The starting design is a 63-residue minibinder with three helices, set against a C40 family peptidase from a Saprospiraceae bacterium. All structures here are computer models, and the binding outcomes are predictions drawn from them rather than measurements.

Target: MSKWFLLAFLIGFGCSSGKKIRTDKLANEASLRSDLVREASQYLGSKYRYGGSDQRGFDCSGLVFEVFKSHGILLPRSSHQQSTYGRMTSVEKVRVGDLIFFKQKGKVNHVAIVSKTRRDGIWVIHSTTSRGVIQENLRESRYWSQRIYASRDVLTARR

Starting binder: DPYNKLLKGILGNDDLDFEDFDDMYEFAKSEFKGAGLSDKEIREHAKQLLKEYKAYKAWKASQ

Predicted structure:
Amino acid sequence: MSKWFLLAFLIGFGCSSGKKIRTDKLANEASLRSDLVREASQYLGSKYRYGGSDQRGFDCSGLVFEVFKSHGILLPRSSHQQSTYGRMTSVEKVRVGDLIFFKQKGKVNHVAIVSKTRRDGIWVIHSTTSRGVIQENLRESRYWSQRIYASRDVLTARR
Amino acid sequence: DPYNKLLKGILGNDDLDFEDFDDMYEFAKSEFKGAGLSDKEIREHAKQLLKEYKAYKAWKASQ
Repeated sequence: MSKWFLLAFLIGFGCSSGKKIRTDKLANEASLRSDLVREASQYLGSKYRYGGSDQRGFDCSGLVFEVFKSHGILLPRSSHQQSTYGRMTSVEKVRVGDLIFFKQKGKVNHVAIVSKTRRDGIWVIHSTTSRGVIQENLRESRYWSQRIYASRDVLTARR
Repeated sequence: DPYNKLLKGILGNDDLDFEDFDDMYEFAKSEFKGAGLSDKEIREHAKQLLKEYKAYKAWKASQ
């Protein structure tokens, strides 16, 4: 009787292991999302620079490209191409580290990184033409809030 | 100078597109946040920005 219970314990151990792996994945993703926003926040106050993707200046998609590259996630360089990457999500369900894309005259021309979601709105970090890299609430920007096109989760979509 | 900074940024970014005054005004309003400009000043700047933008685009198209 006692020898069979030892074998059953080893089988049960494997099931326990699977639940712990899922819990670790959720914690690691939350940590990654937080780390990406922390990285983006280090660039606050950087200048805008068309075609730029380093601390000397960023354009909108250049900021996204650099922040994600520094965490091992290689995105396309342009905002248009970035807008087709990862898993589509609704703006109402965006999480920290998701990307929001903006359209003017049928063309994706801007991208921002979700930095926090609160009752007062969705906060983003993005590189803007005259203010450089800023954090702002999209509900307080009529120009950008009217131009929201899509949002993408590039962090949980393994494919 | 907020006007010249924004104008330079607009002309240096080929991805920006402005059709009319309302497009330019809403963009300028967003870009001039914290610059201490009244709405009247922002509207006057937007008018001039649009004029300069259209002149630049016409010039560039002729190259």

The binder's first two helices meet a target loop at Thr129, Ser130 and Arg131, and the second also rests on the target's helical Tyr143. The binder loop between them reaches target Tyr48, Tyr50, Gln104 and Lys105. Each candidate is made from the best design so far, called the parent, and compared with it.

## Candidate 1: S30E and E31N

Our model suggests that S30E with E31N greatly hinders recognition of the target. In the parent's second helix, the Ser30 backbone hydrogen-bonds to target Arg131, while Glu31 packs on target Thr129 and hydrogen-bonds to both it and Ser130. The candidate has no reliable pose. The shorter, neutral asparagine may fail to sustain those bonds, though either edit could be responsible.

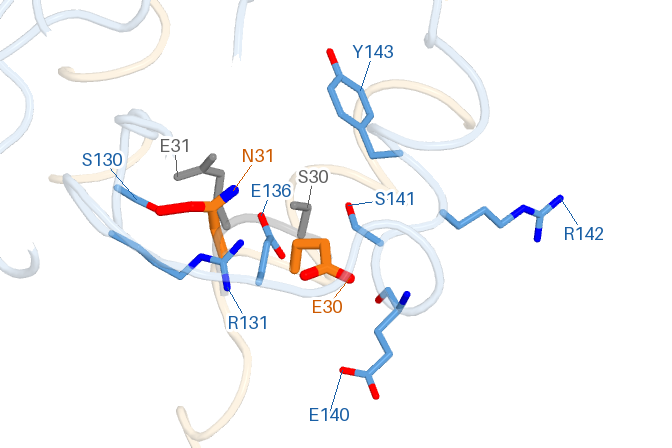
E31N and S30E near target Ser130, Arg131 and Ser141, with old side chains gray, new ones orange and target residues blue. In every panel, a dashed line is a polar contact in that particular model; some don't hold up in repeat predictions, and the text doesn't count them.

## Candidate 2: L6T and N13R

Predicted binding after L6T and N13R is much weaker. Binder Leu6, in the first helix, packs on target Thr129 and Ser130, and loop residue Asn13 hydrogen-bonds to target Tyr48 and lies against Tyr50. Threonine offers less nonpolar surface and arginine needs more room, which may explain why no convincing complex forms.

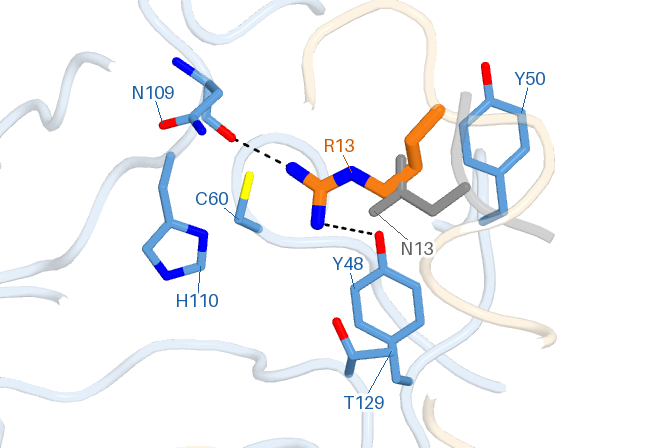
N13R beside target Tyr48, Tyr50 and Thr129.

## Candidate 3: D15A and D23V

Introducing D15A and D23V is expected to lower binding sharply. Binder Asp15 only grazes target Tyr50, Lys107 and Asn109 from the loop, but Asp23, in the second helix, forms a salt bridge with target Arg147. Valine cannot replace that charge pairing, a plausible reason why the candidate's placement becomes uncertain.

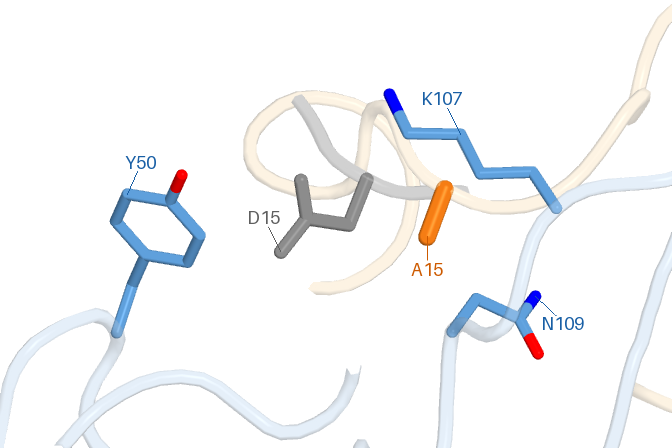
D15A overlaid on the parent's pose, near target Tyr50, Lys107 and Asn109.

## Candidate 4: D15E and E31K

With D15E and E31K included, the binder is predicted to fall far short of the parent. The first edit lengthens a lightly engaged side chain. The second reverses the charge of binder Glu31, and lysine cannot accept hydrogen bonds from the target loop as a carboxylate does. That seems the likelier problem, but there is no dependable pose to inspect.

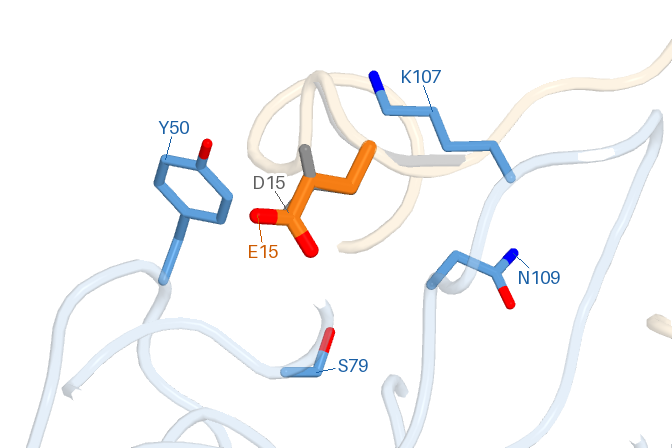
D15E overlaid on the parent's pose, near target Tyr50, Lys107 and Asn109.

## Candidate 5: G9A and E52D

For G9A and E52D, the computed outcome is strongly negative for binding, with no settled pose. Binder Gly9, in the first helix, just brushes target Thr129, and Glu52, in the third, has no lasting target contact. An added methyl group might crowd Thr129, but these contacts do not really explain the loss.

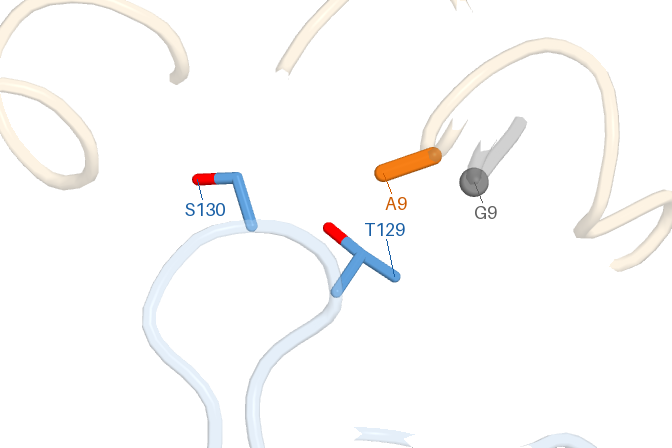
G9A beside target Thr129 and Ser130.

## Candidate 6: D23E and E31D

Modeling suggests that D23E with E31D severely impairs recognition. Both edits keep the negative charge and change only its reach, at the salt bridge to target Arg147 and the hydrogen bonds to target Thr129 and Ser130. The model no longer places the binder reliably, suggesting that side-chain length matters at one or both sites.

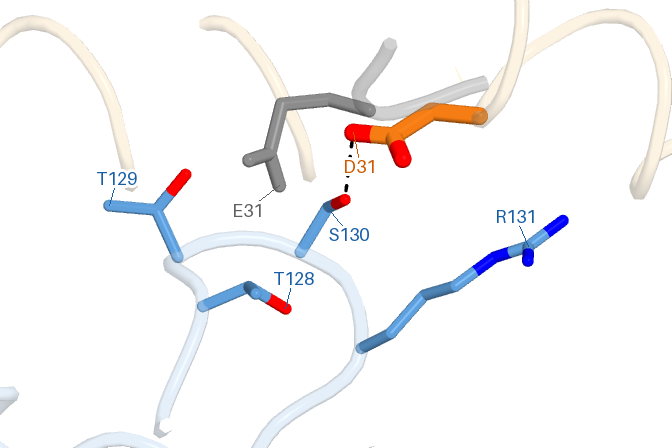
E31D beside target Thr129, Ser130 and Arg131.

## Candidate 7: D14A and E26L

Binding after D14A and E26L is predicted to be stronger. In the second helix, Glu26 packed on target Tyr143, and Leu26 now packs on Arg142 as well. Leucine plausibly suits the aromatic ring and the arginine's hydrocarbon stem. Binder Ala14 skims target Tyr50 as the aspartate did, while neighboring Asp15 gains packing there. Either edit may contribute, and both pass into the new parent.

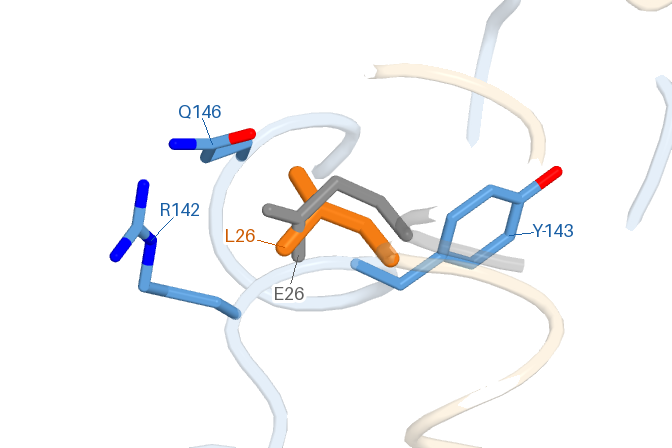
E26L beside target Arg142, Tyr143 and Gln146.

## Candidate 8: L16Y and K33L

Introducing L16Y and K33L should lower binding, according to the model. Binder Tyr16 turns a faint loop contact with target Thr129 into a hydrogen bond. However, Leu33, just past the second helix, keeps only packing on target Arg131, losing the lysine's salt bridge to Glu136 and hydrogen bond to the Glu140 backbone. Binder Asp15 also releases target Tyr50 and Asn109, and Glu31 loses its backbone bond to target Ser130. These losses apparently outweigh the gain, and the parent stays.

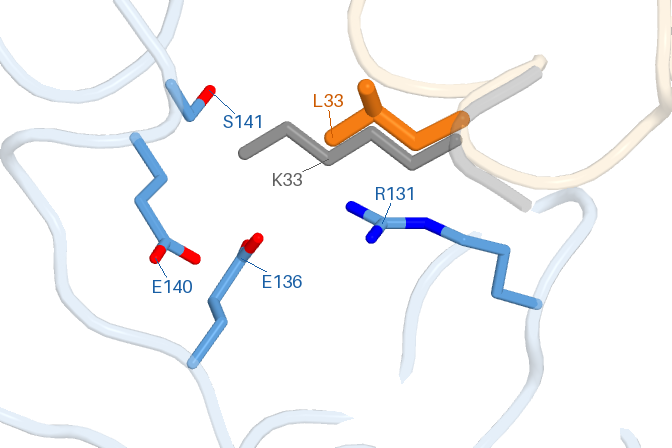
K33L near target Arg131, Glu136 and Glu140.

## Candidate 9: L6I and E31T

A binder carrying L6I and E31T is expected to do far worse than the parent. Binder Leu6 and Glu31 both bear on target Ser130. Their replacements branch close to the backbone, which is less comfortable in a helix, and threonine lacks glutamate's reach and charge. Either change could explain the absence of a credible pose.

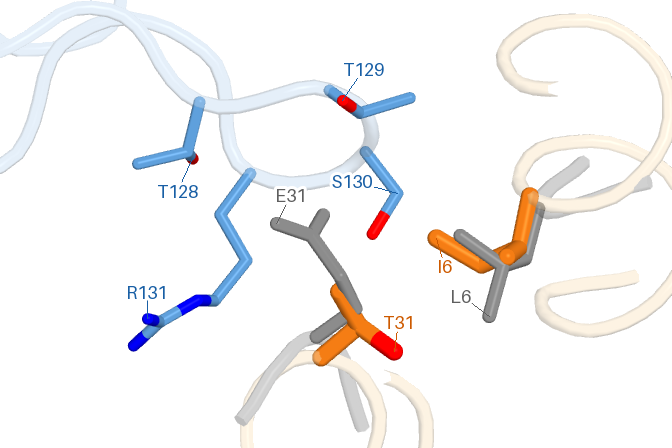
E31T and L6I overlaid on the parent's pose, near target Thr129, Ser130 and Arg131.

## Candidate 10: L26K and F27K

The computed effect of L26K and F27K on binding is heavily negative, leaving no trustworthy pose. Binder Leu26 and Phe27 form a nonpolar patch against target Tyr143. Two lysines remove that patch and put positive charge near target Arg142 and Arg147, probably a poor match on both counts.

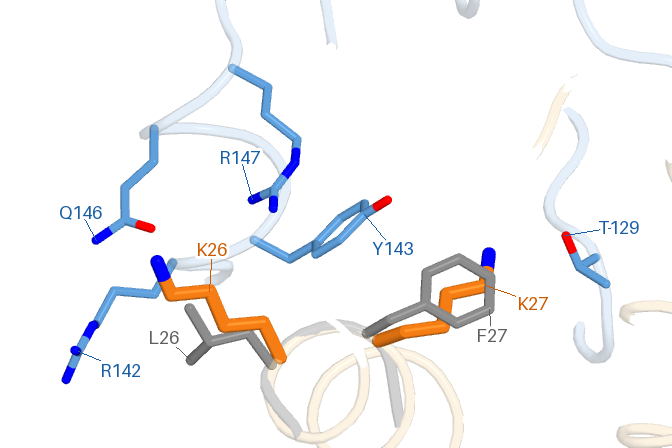
L26K and F27K overlaid on the parent's pose, near target Arg142, Tyr143 and Arg147.

## Candidate 11: G12N and S30D

Our model suggests that G12N with S30D enhances recognition. Binder Asn12, ending the first helix, remains marginal to target Tyr50. Asp30 keeps the backbone bond to target Arg131 and trades the serine's other bond there for packing and a hydrogen bond with target Ser141. A short carboxylate may fit well here, though the edits are not tested separately. Binder Phe18 gains packing on target Tyr143, while Asp15 loses its backbone bond to target Asn109. This candidate becomes the parent.

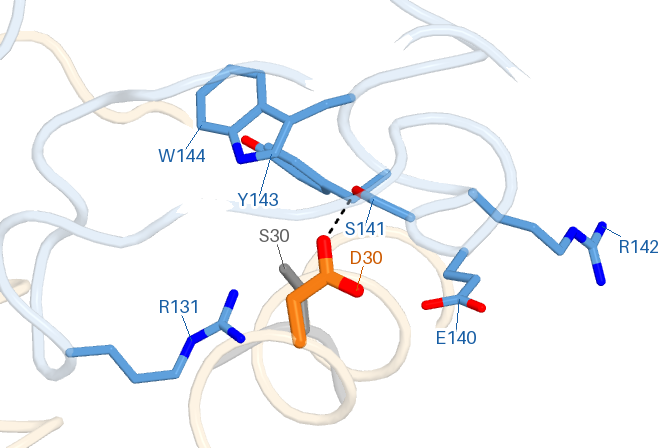
S30D near target Arg131, Ser141 and Tyr143.

## Candidate 12: L6N and D15Y

Modeled binding after L6N and D15Y is far weaker. Asparagine makes the binder's contact with target Ser130 polar, and tyrosine brings a bulky ring to a loop position that only skirted target Tyr50 and Asn109. Lost packing or crowding could be responsible, but the pose is too uncertain to tell.

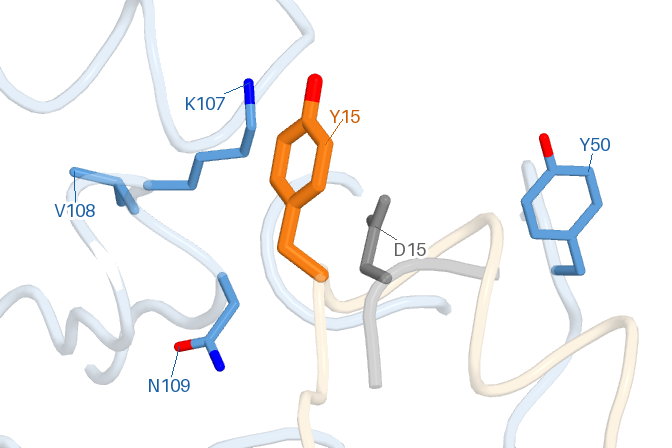
D15Y near target Tyr50, Lys107 and Asn109.

## Candidate 13: K5T and F18E

Introducing K5T and F18E is predicted to lower binding greatly. In the first helix, Lys5 packed on target Ser130 and hydrogen-bonded to its backbone, whereas Thr5 hardly reaches it. Binder Glu18 still packs on target Tyr143, adding a hydrogen bond to it and a salt bridge to Arg147. Elsewhere the binder gains contacts at target Thr129 and Asn109, but loses the Asp17 bond to target Gln104, Glu19 packing on target Lys105 and Phe27 packing on target Thr129. New polar contacts apparently do not repay these losses.

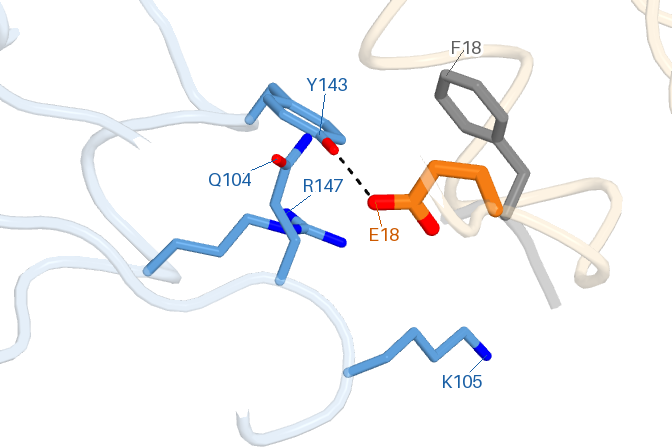
F18E near target Gln104, Lys105, Tyr143 and Arg147.

## Candidate 14: N13I and L26H

With N13I and L26H in place, the binder is expected to trail the parent by a wide margin. Isoleucine cannot make the side-chain hydrogen bond that asparagine can offer target Tyr48, and histidine is more polar than the leucine lying on target Arg142 and Tyr143. Either could account for the lack of a well-defined complex.

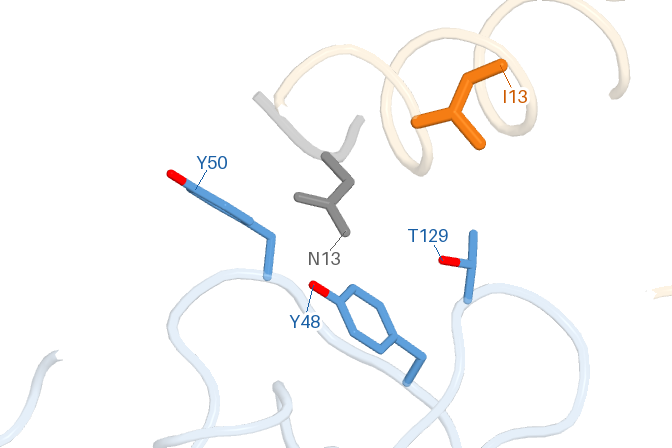
N13I overlaid on the parent's pose, near target Tyr48, Tyr50 and Thr129.

## Candidate 15: F21Y and Y56H

For F21Y and Y56H, the computed outcome is positive for binding. These positions, in the binder's second and third helices, make no persistent target contact before or after. Binder Asp15 regains its backbone bond to target Asn109, so the effect may be indirect, but the contacts leave the cause unclear. Both edits are carried forward.

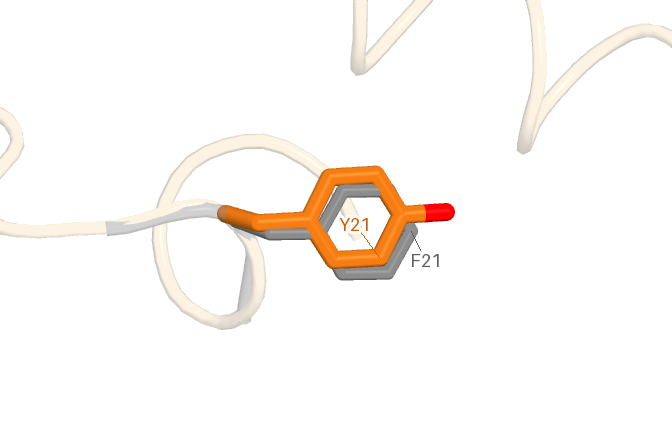
F21Y, with no target residue close enough to be drawn.

## Candidate 16: D17Y and K33I

The model suggests that D17Y with K33I hinders recognition. Binder Tyr17 packs on target Gln104 and Lys105, but gives up the aspartate's backbone bond to the former and salt bridge to the latter. Binder Ile33 keeps packing on target Arg131 and removes a like-charge pairing there, yet loses the links to target Glu136 and Glu140. Extra packing of binder Glu31 on target Ser130 seems insufficient compensation, and the parent stays.

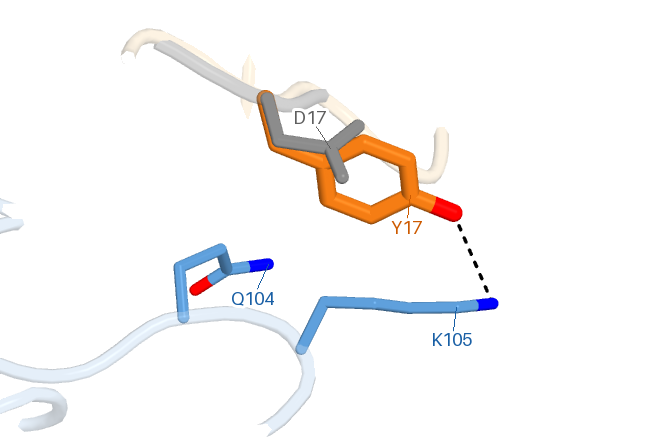
D17Y beside target Gln104 and Lys105.

## What the target asks of a binder

The best design is candidate 15, which carries G12N, D14A, F21Y, E26L, S30D and Y56H. Its modeled interface is confident, and it is predicted to bind far better than the start.

Final binder: DPYNKLLKGILNNADLDFEDYDDMYLFAKDEFKGAGLSDKEIREHAKQLLKEYKAHKAWKASQ

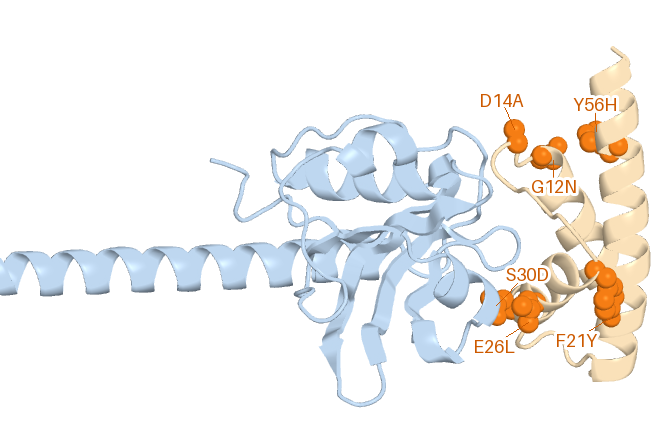
The final complex, with the target pale blue, the binder pale orange and side chains that differ from the start as orange spheres.

Because every candidate pairs two edits, the preferences at single positions are inferences. At the target's Thr129 and Ser130, the predictions favor binder Lys5, Leu6 and especially Glu31, since every candidate replacing that glutamate fares far worse. Around target Tyr143, they favor a nonpolar patch of binder Phe18, Leu26 and Phe27.

Polar partners surround these contacts. The predictions favor binder Asn13 at target Tyr48, a short acid at binder position 30 beside target Ser141, and salt bridges from binder Asp17, Asp23 and Lys33 to target Lys105, Arg147 and Glu136, respectively.

They argue against adding positive charge to the nonpolar patch, exchanging salt bridges for packing alone, and assuming that a similar side chain will do, since even edits that preserve charge can cost the binder its modeled pose.